# Nanobody variants against mevalonate-3-phosphate 5-kinase

The target was mevalonate-3-phosphate 5-kinase from Thermoplasmatales.

Target sequence: MNSRIMFIGGVPGVGKTSISGYIARNTDIDIVLSSDYLREFLRPFAPQESHLETSVYDAWKFYGDMSDDNIIRGYLDQARPIMGGINRVIARALANGEDLIIESLYFVPDMMDEMVLKNAFLAYVYIDDPDLHRSRLEDRINYTHRNSPGSRLAAHLKEYRTIMDYSMDMARGRGIGLYSTDDYALARQRLLDDFRKFVDRR

Starting nanobody, numbered sequentially rather than by an antibody scheme: QVQLVESGGGLVQPGGSLRLSCAASGFTVQFSLMTWVRQAPGKGPEWIAVIFGGTTKDRTDSTKGRFTISRDNAKNTLYLQMTSLKPEDTALYYCAKLKYKSDEIEYRGPGTQVTVSS

A model of the two together, with the target as the first chain:
Amino acid sequence: MNSRIMFIGGVPGVGKTSISGYIARNTDIDIVLSSDYLREFLRPFAPQESHLETSVYDAWKFYGDMSDDNIIRGYLDQARPIMGGINRVIARALANGEDLIIESLYFVPDMMDEMVLKNAFLAYVYIDDPDLHRSRLEDRINYTHRNSPGSRLAAHLKEYRTIMDYSMDMARGRGIGLYSTDDYALARQRLLDDFRKFVDRR
Amino acid sequence: QVQLVESGGGLVQPGGSLRLSCAASGFTVQFSLMTWVRQAPGKGPEWIAVIFGGTTKDRTDSTKGRFTISRDNAKNTLYLQMTSLKPEDTALYYCAKLKYKSDEIEYRGPGTQVTVSS
């Protein structure tokens, strides 16, 4: 029986954590990994050039003034060690016949090993409406991250949307499915259905 | 420090072919918006094609179907394959990294001369 692997990408506030929980409950997949915790685990070991000690929304500061290009550079620096770890985790799951859901801020298709690209269901979730995205970042503190103020995250909406747009462009170039969560209930059901089709085709 | 170095230009007869190379350092071609631009004497710059995210897009009709942009990510190198060359293709050809979602050049090379003549 082949491993059922889902790798969901998205920036904060798009609903990837909630969607991964929904998928897990409806597929009986027990293991859900968040890149937030993988990042914390890797911080003491990661190379200094990864800049993992800073928040992703501040990583552009190592390169000069705020710009889309510097935001993307900072994001990619952090992504390198995280994506390396994700590749190894998925490779282990595939080798052992284990099921796994990963939800991650760090979603760089060109850093994925060929066995990941071939054997994992890849999806990127996003929000079209910037005002809805801000609202969801502000609401995050009330439901899932009690001590992480949503207004602080919402102040970095620009950085998150730059990362989101870049990630969507890279995903689009690889034919990876993009899922708008502006209608959350529709998005989670479409993801579940597409994942089941992917698993059935193998 | 960022560096782009073009090569592969030269003199070629009409109908001939050339492959231009652009070796990049100080940034990763794979993750960047990259383009080839040509500049003929007395003319403005002409954007030929762009590559980003595994997708290419032709920018001008005069080279469409004859010139192909590509890259080798392992070598951090951008290419322009040129076929069916015409005298009107004579120009200085340079590669450039564009700012994300922009036509603004962030970095460019010094260029390589292509001359198409009998």

All structures and binding outcomes here were predicted by computation, and none was measured.

## CDR3 and CDR1 against the target's helices

The first candidate carried Lys99→Arg/Tyr100→Phe in the binder's CDR3. Lys99 had rested against the target's Asp69. Tyr100 had packed against target Asp68, Ile72 and Tyr166, hydrogen-bonding to Asp169 and the backbone of Asp165 and Tyr166, while its own backbone bonded to Asp69.

The candidate was predicted to bind more weakly than the start, which remained the working design. No reliable pose emerged. Phenylalanine lacks tyrosine's hydroxyl, so lost hydrogen bonds were a plausible cause, although the larger arginine may have contributed.

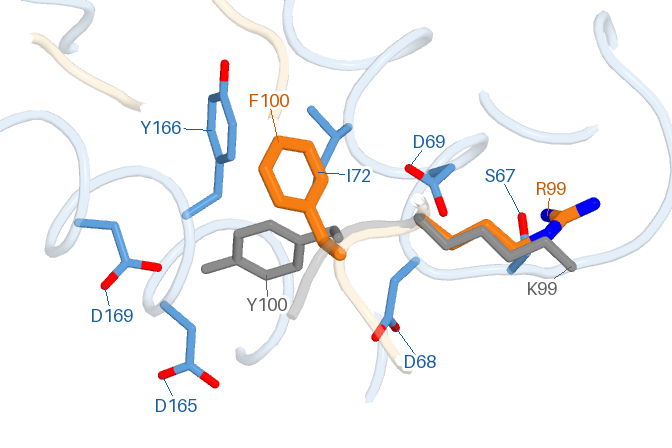
Lys99→Arg/Tyr100→Phe laid onto the earlier pose, with old side chains gray, new ones orange and target residues, including Asp69, Tyr166 and Asp169, blue. Dashes in these pictures mark polar contacts in a single prediction; the text follows the consensus of the predictions, so the two can differ.

Thr28→Asp changed a CDR1 residue that had only grazed the target's Arg80. This mutation was computed to be strongly favorable, and the candidate became the working design. Asp28 formed a salt bridge with Arg80. Placing a carboxylate beside the positive guanidinium group probably turned a marginal contact into a useful attraction.

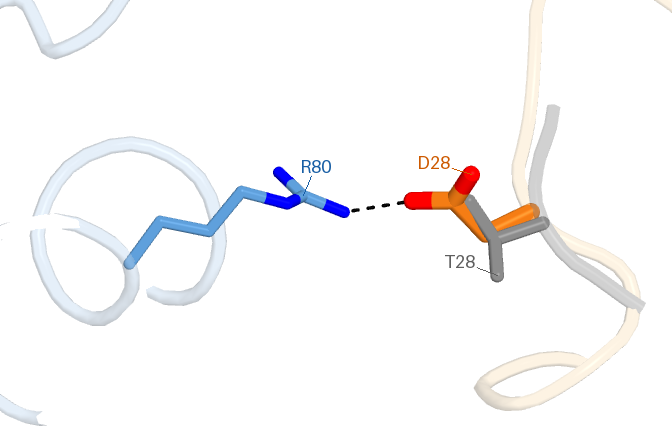
Thr28→Asp beside the target's Arg80.

Asp28→Asn/Phe31→Pro altered both that salt-bridge partner and a CDR1 ring. Phe31 had nestled against target Leu76, Val108, Asp110 and Met111, with its backbone hydrogen-bonded to Tyr166. Binding was predicted to be much weaker than for the working design, and the nanobody could not be placed with confidence. Asparagine removed the charge, while proline removed the aromatic ring and constrained the backbone. Either change could have accounted for the loss.

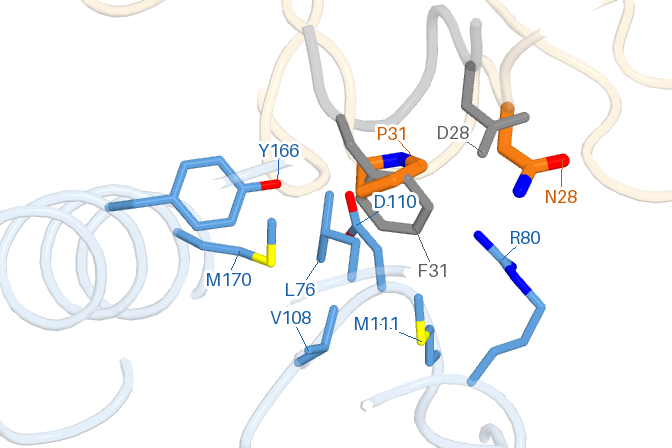
Asp28→Asn/Phe31→Pro with target residues including Leu76, Arg80, Met111 and Tyr166.

In Gly26→Asp/Tyr100→Val, the replaced CDR1 glycine had made a backbone hydrogen bond to the target's Arg73, and the tyrosine had linked the target helices bearing Ile72 and Tyr166. The pair was computed to be highly unfavorable and gave no dependable pose. Valine could reproduce neither the ring's reach nor its hydroxyl, and aspartate may have restricted a flexible stretch of backbone, but the two effects could not be separated.

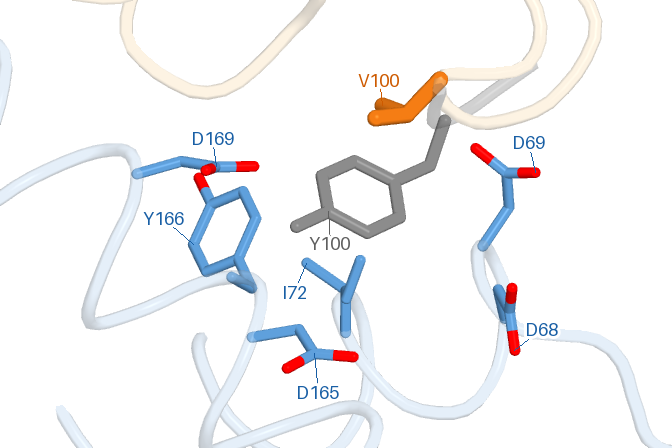
Tyr100→Val overlaid on the earlier pose, near target Ile72, Tyr166 and Asp169.

Lys99→Phe came alone, at a position that just brushed the target's Asp69 in the working design. This candidate was predicted to bind far more weakly. Its placement was uncertain, and so slight an original contact did not explain the size of the drop. A bulky, rigid ring may have disturbed CDR3 immediately beside the binder's Tyr100.

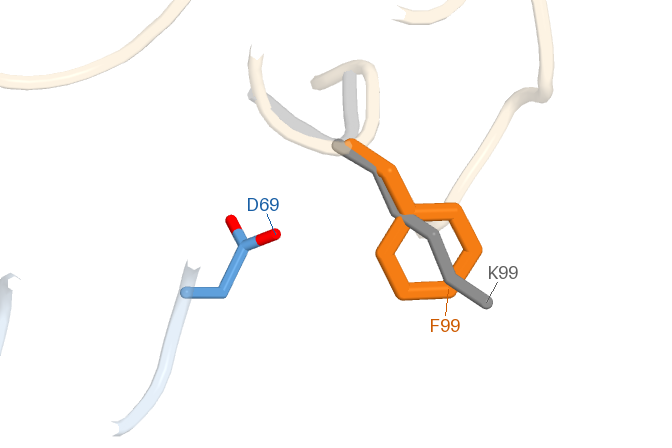
Lys99→Phe next to the target's Asp69.

Gln30→His/Tyr100→Asn again involved both loops. Gln30 had lain against the target's Asp110 and hydrogen-bonded to its backbone, while Tyr100 had held its network around target Tyr166 and Asp169. The computed effect was strongly unfavorable, with no trustworthy complex to inspect. Asparagine can form hydrogen bonds but was probably too short to reach the tyrosine's partners. The histidine's share of the loss was unknown.

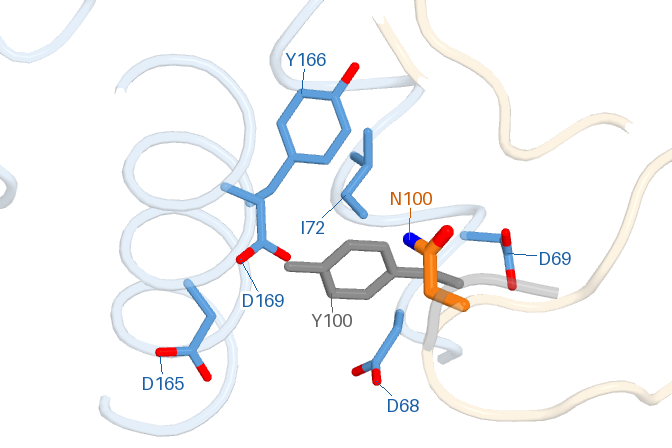
Tyr100→Asn set on the earlier pose, among target Asp68, Ile72, Tyr166 and Asp169.

Tyr100→Asp changed only the tyrosine, with its ring against target Ile72 and Tyr166 and its hydrogen bond to Asp169. Much weaker binding was predicted, and no convincing pose was found. Besides giving up aromatic packing, the mutation would have put a negative charge among the target's Asp68, Asp69, Asp165 and Asp169. Repulsion may have added to the cost, though every replacement tried here had in common the loss of a hydroxyl held out on a ring.

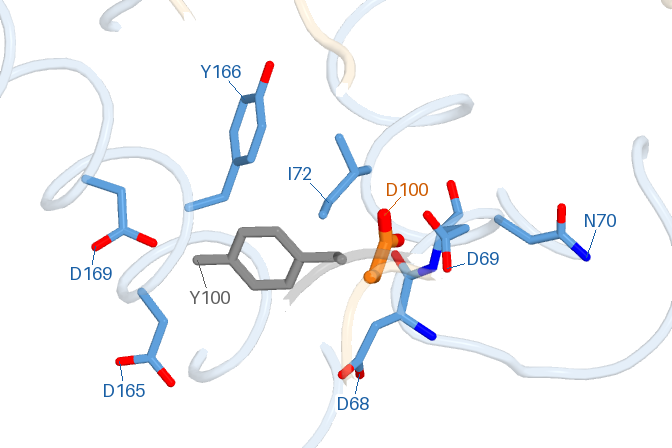
Tyr100→Asp superimposed on the earlier pose, with target Asp68, Asp69, Asp165 and Asp169.

## CDR1 near the target's Leu76 and Arg80

Asp28→Tyr replaced the binder's salt-bridge partner for target Arg80. The mutation was computed to be unfavorable, so aspartate stayed. Tyr28 still packed against Arg80, but a neutral ring could not supply an ion pair. Together with the threonine comparison, this suggested that complementary charge mattered more here than contact area.

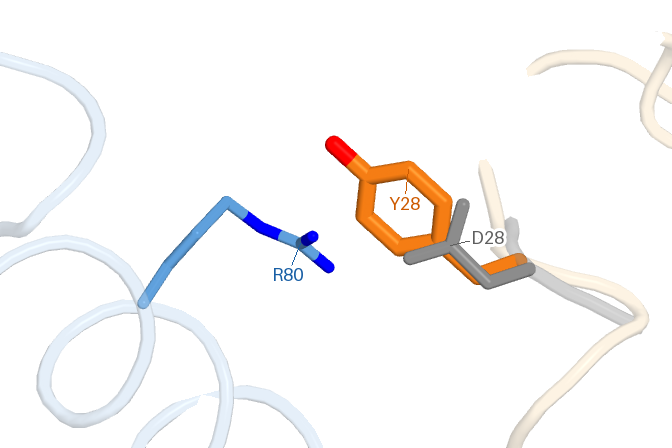
Asp28→Tyr alongside the target's Arg80.

Phe31→Tyr/Lys101→His added a hydroxyl to the ring that had sat against target Leu76, Val108, Asp110 and Met111, and replaced a CDR3 lysine that had lightly touched target Asp165 and Asp169. The candidate was predicted to bind much more weakly and lacked a well-defined pose. A hydroxyl might have been costly to bury in that largely hydrophobic patch, but this pair could not establish it.

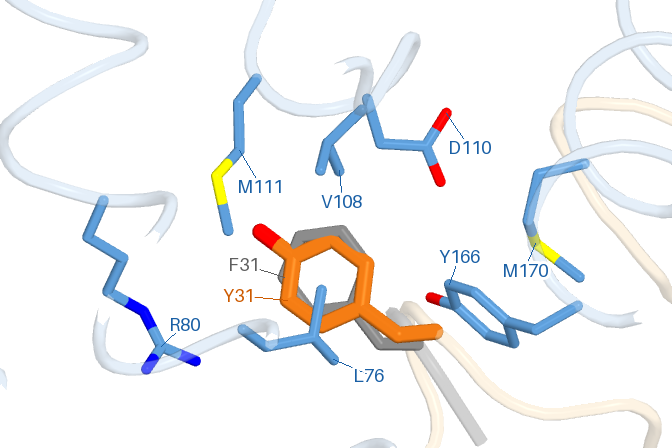
Phe31→Tyr with target residues including Leu76, Val108, Asp110 and Met111.

## The loops around the target's Asp169

Lys101→His was then made by itself, changing only the residue at the fringe of target Asp165 and Asp169. It was computed to be strongly unfavorable, so the preceding loss need not have involved position 31. No reliable new contacts could be assigned. Lysine's positive charge probably attracted the acidic surface even without close packing, which a shorter, mostly neutral histidine would do poorly.

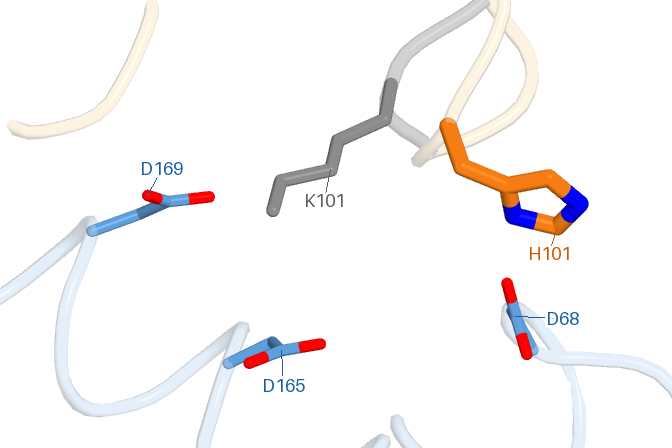
Lys101→His laid onto the earlier pose, with target Asp68, Asp165 and Asp169.

Gly53→Tyr/Lys101→Gly removed the same lysine side chain and enlarged a CDR2 glycine that had skimmed target Met170 and Gly173. The prediction was for far weaker binding, without a credible pose. Loss of the positive charge again fitted the result, although a tyrosine might also have been crowded where the glycine approached the helix.

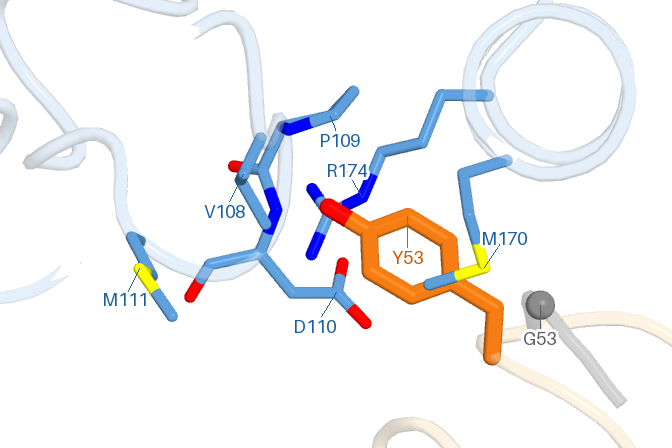
Gly53→Tyr overlaid on the earlier pose, near target Asp110, Met111, Met170 and Arg174.

Ser32→Tyr/Leu33→Tyr changed neighboring CDR1 residues, neither of which had made a consistent contact with the target. This candidate was predicted to bind more tightly and became the working design.

Tyr32 packed against target Leu76, while Tyr33 just reached target Asp169. Elsewhere, the binder's Tyr100 gained packing against target Asp165, and its Gln30 lost packing against target Asp110. The larger side chains probably filled space left open at the interface, though neither could be credited alone.

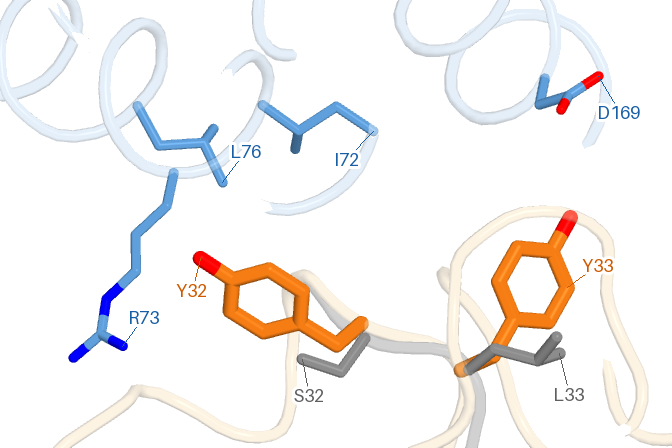
Ser32→Tyr/Leu33→Tyr with the target's Ile72, Arg73, Leu76 and Asp169.

## CDR2 along the target helix from Tyr166 to Arg174

Phe52→Ser replaced a CDR2 ring that had lain across target Tyr166, Asp169 and Met170. The mutation was computed to be highly unfavorable relative to the working design, and the binding arrangement became uncertain. Small, polar serine presumably could not cover the aromatic and methionine surfaces that phenylalanine had buried.

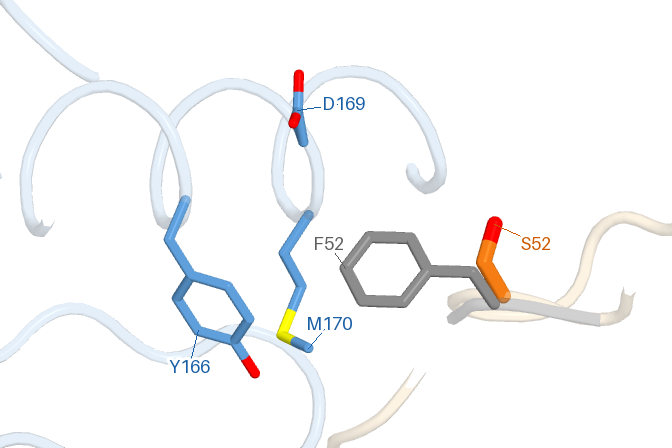
Phe52→Ser set on the earlier pose, beside target Tyr166, Asp169 and Met170.

Gly54→Asn/Lys99→Val changed a CDR2 glycine in faint contact with target Gly173 and the CDR3 lysine that rested against target Asp69. The combination was computed to be favorable, and both mutations were carried forward.

Asn54 packed against target Arg174, whereas Val99 only grazed Asp69. The binder's Lys101 exchanged a salt bridge with target Asp169 for one with Asp165, its Gln30 gained a hydrogen bond to the target's Asp110 backbone, and its Lys97 came near the like-charged target Arg73. The added CDR2 contact or these wider adjustments may have helped. Position 99 evidently could do without a positive charge in this setting, consistent with bulk having been phenylalanine's problem there.

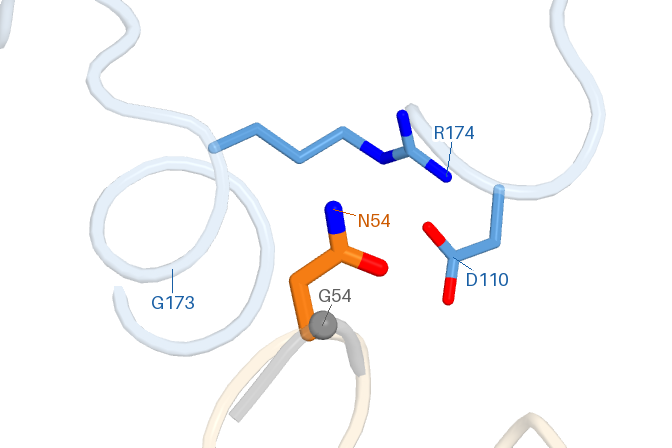
Gly54→Asn with the target's Asp110, Gly173 and Arg174.

## The target's Asp69–Leu76 helix face and the Asp110 patch

Gln30→Gly/Glu106→Val replaced two polar side chains. Gln30 had packed against target Asp110 and bonded to its backbone. Glu106, in CDR3, had formed a salt bridge with target Arg73 while lying against the similarly charged Asp69. The candidate was predicted to bind much more weakly than the working design, and no secure pose resulted. Any relief from repulsion was apparently outweighed by losing the salt bridge, the glutamine's contacts, or both.

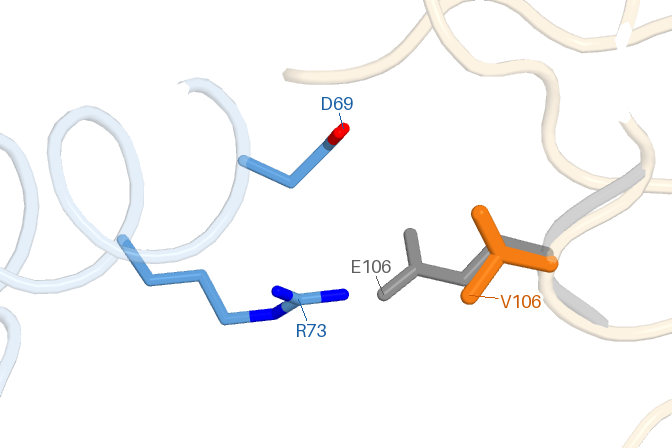
Glu106→Val superimposed on the earlier pose, with target Asp69 and Arg73.

Phe31→Met/Asn54→Lys exchanged the ring seated against target Leu76, Val108, Asp110 and Met111, along with the asparagine touching target Arg174. Together they were computed to be strongly unfavorable, leaving the complex poorly defined. Flexible methionine may have filled the patch less well than a flat ring, and lysine may have been repelled by Arg174. Neither explanation was tested separately.

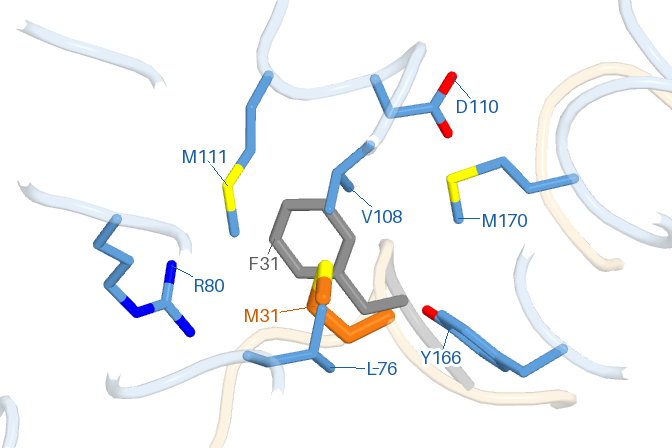
Phe31→Met laid onto the earlier pose, among target Leu76, Val108, Asp110 and Met111.

Tyr32→Trp enlarged a CDR1 ring that by then lay against target Arg73 and Leu76. Tighter binding was predicted, and the mutation was kept. Trp32 packed against target Asp69, Ile72 and Arg73, giving up Leu76, while the binder's Tyr100 lost its packing against target Asp68. The broader indole probably covered this helix face more effectively, in keeping with the earlier gain when tyrosine replaced serine as part of a pair.

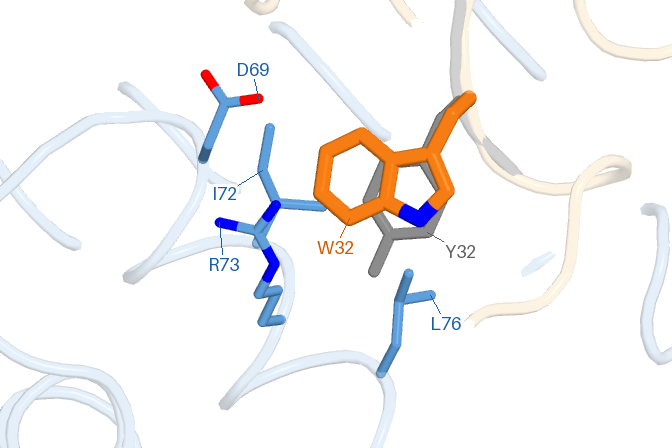
Tyr32→Trp with the target's Asp69, Ile72, Arg73 and Leu76.

## The whole interface

The best design of the series differed from the start by Thr28→Asp/Ser32→Trp/Leu33→Tyr/Gly54→Asn/Lys99→Val. It was predicted to bind far more tightly than the start, with a confidently modelled interface.

Final sequence: QVQLVESGGGLVQPGGSLRLSCAASGFDVQFWYMTWVRQAPGKGPEWIAVIFGNTTKDRTDSTKGRFTISRDNAKNTLYLQMTSLKPEDTALYYCAKLVYKSDEIEYRGPGTQVTVSS

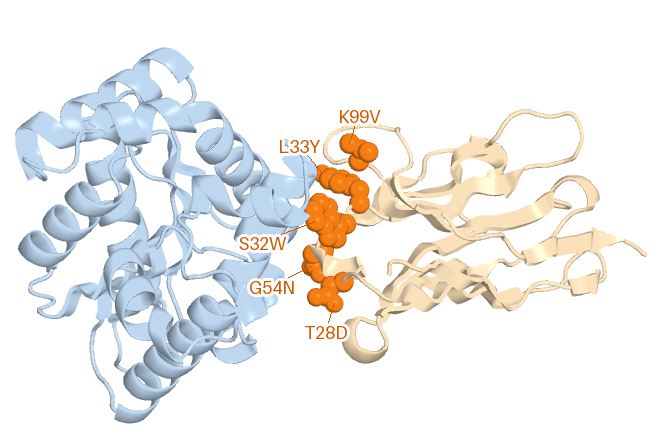
The whole final complex, with the target pale blue, the binder pale orange and side chains that differ from the start as orange spheres.

The predictions favored a binder with an aromatic core: Phe31 on the target's Leu76/Val108/Met111 patch, Trp32 along target Asp69, Ile72 and Arg73, and Phe52 across target Tyr166 and Met170. The binder's Tyr100 supplied both ring packing and hydrogen bonds, and every candidate that replaced it fared worse. Support for Phe31 was less direct, since it was only changed alongside other residues.

Around that core, the predictions favored matched charges, most clearly an acidic residue at binder position 28 facing target Arg80 and lysine at 101 facing target Asp165 and Asp169. The best model also held salt bridges from binder Lys97 to target Asp69 and from binder Glu106 to target Arg73, plus a hydrogen bond from binder Gln30 to the target's Asp110 backbone. The binder's Tyr33, Asn54 and Val99 were favored only as members of pairs.

The predictions argued against shrinking the core rings, neutralizing binder positions 28 or 101, putting a bulky ring at 99, or placing an acid at 100 amid the target's aspartates.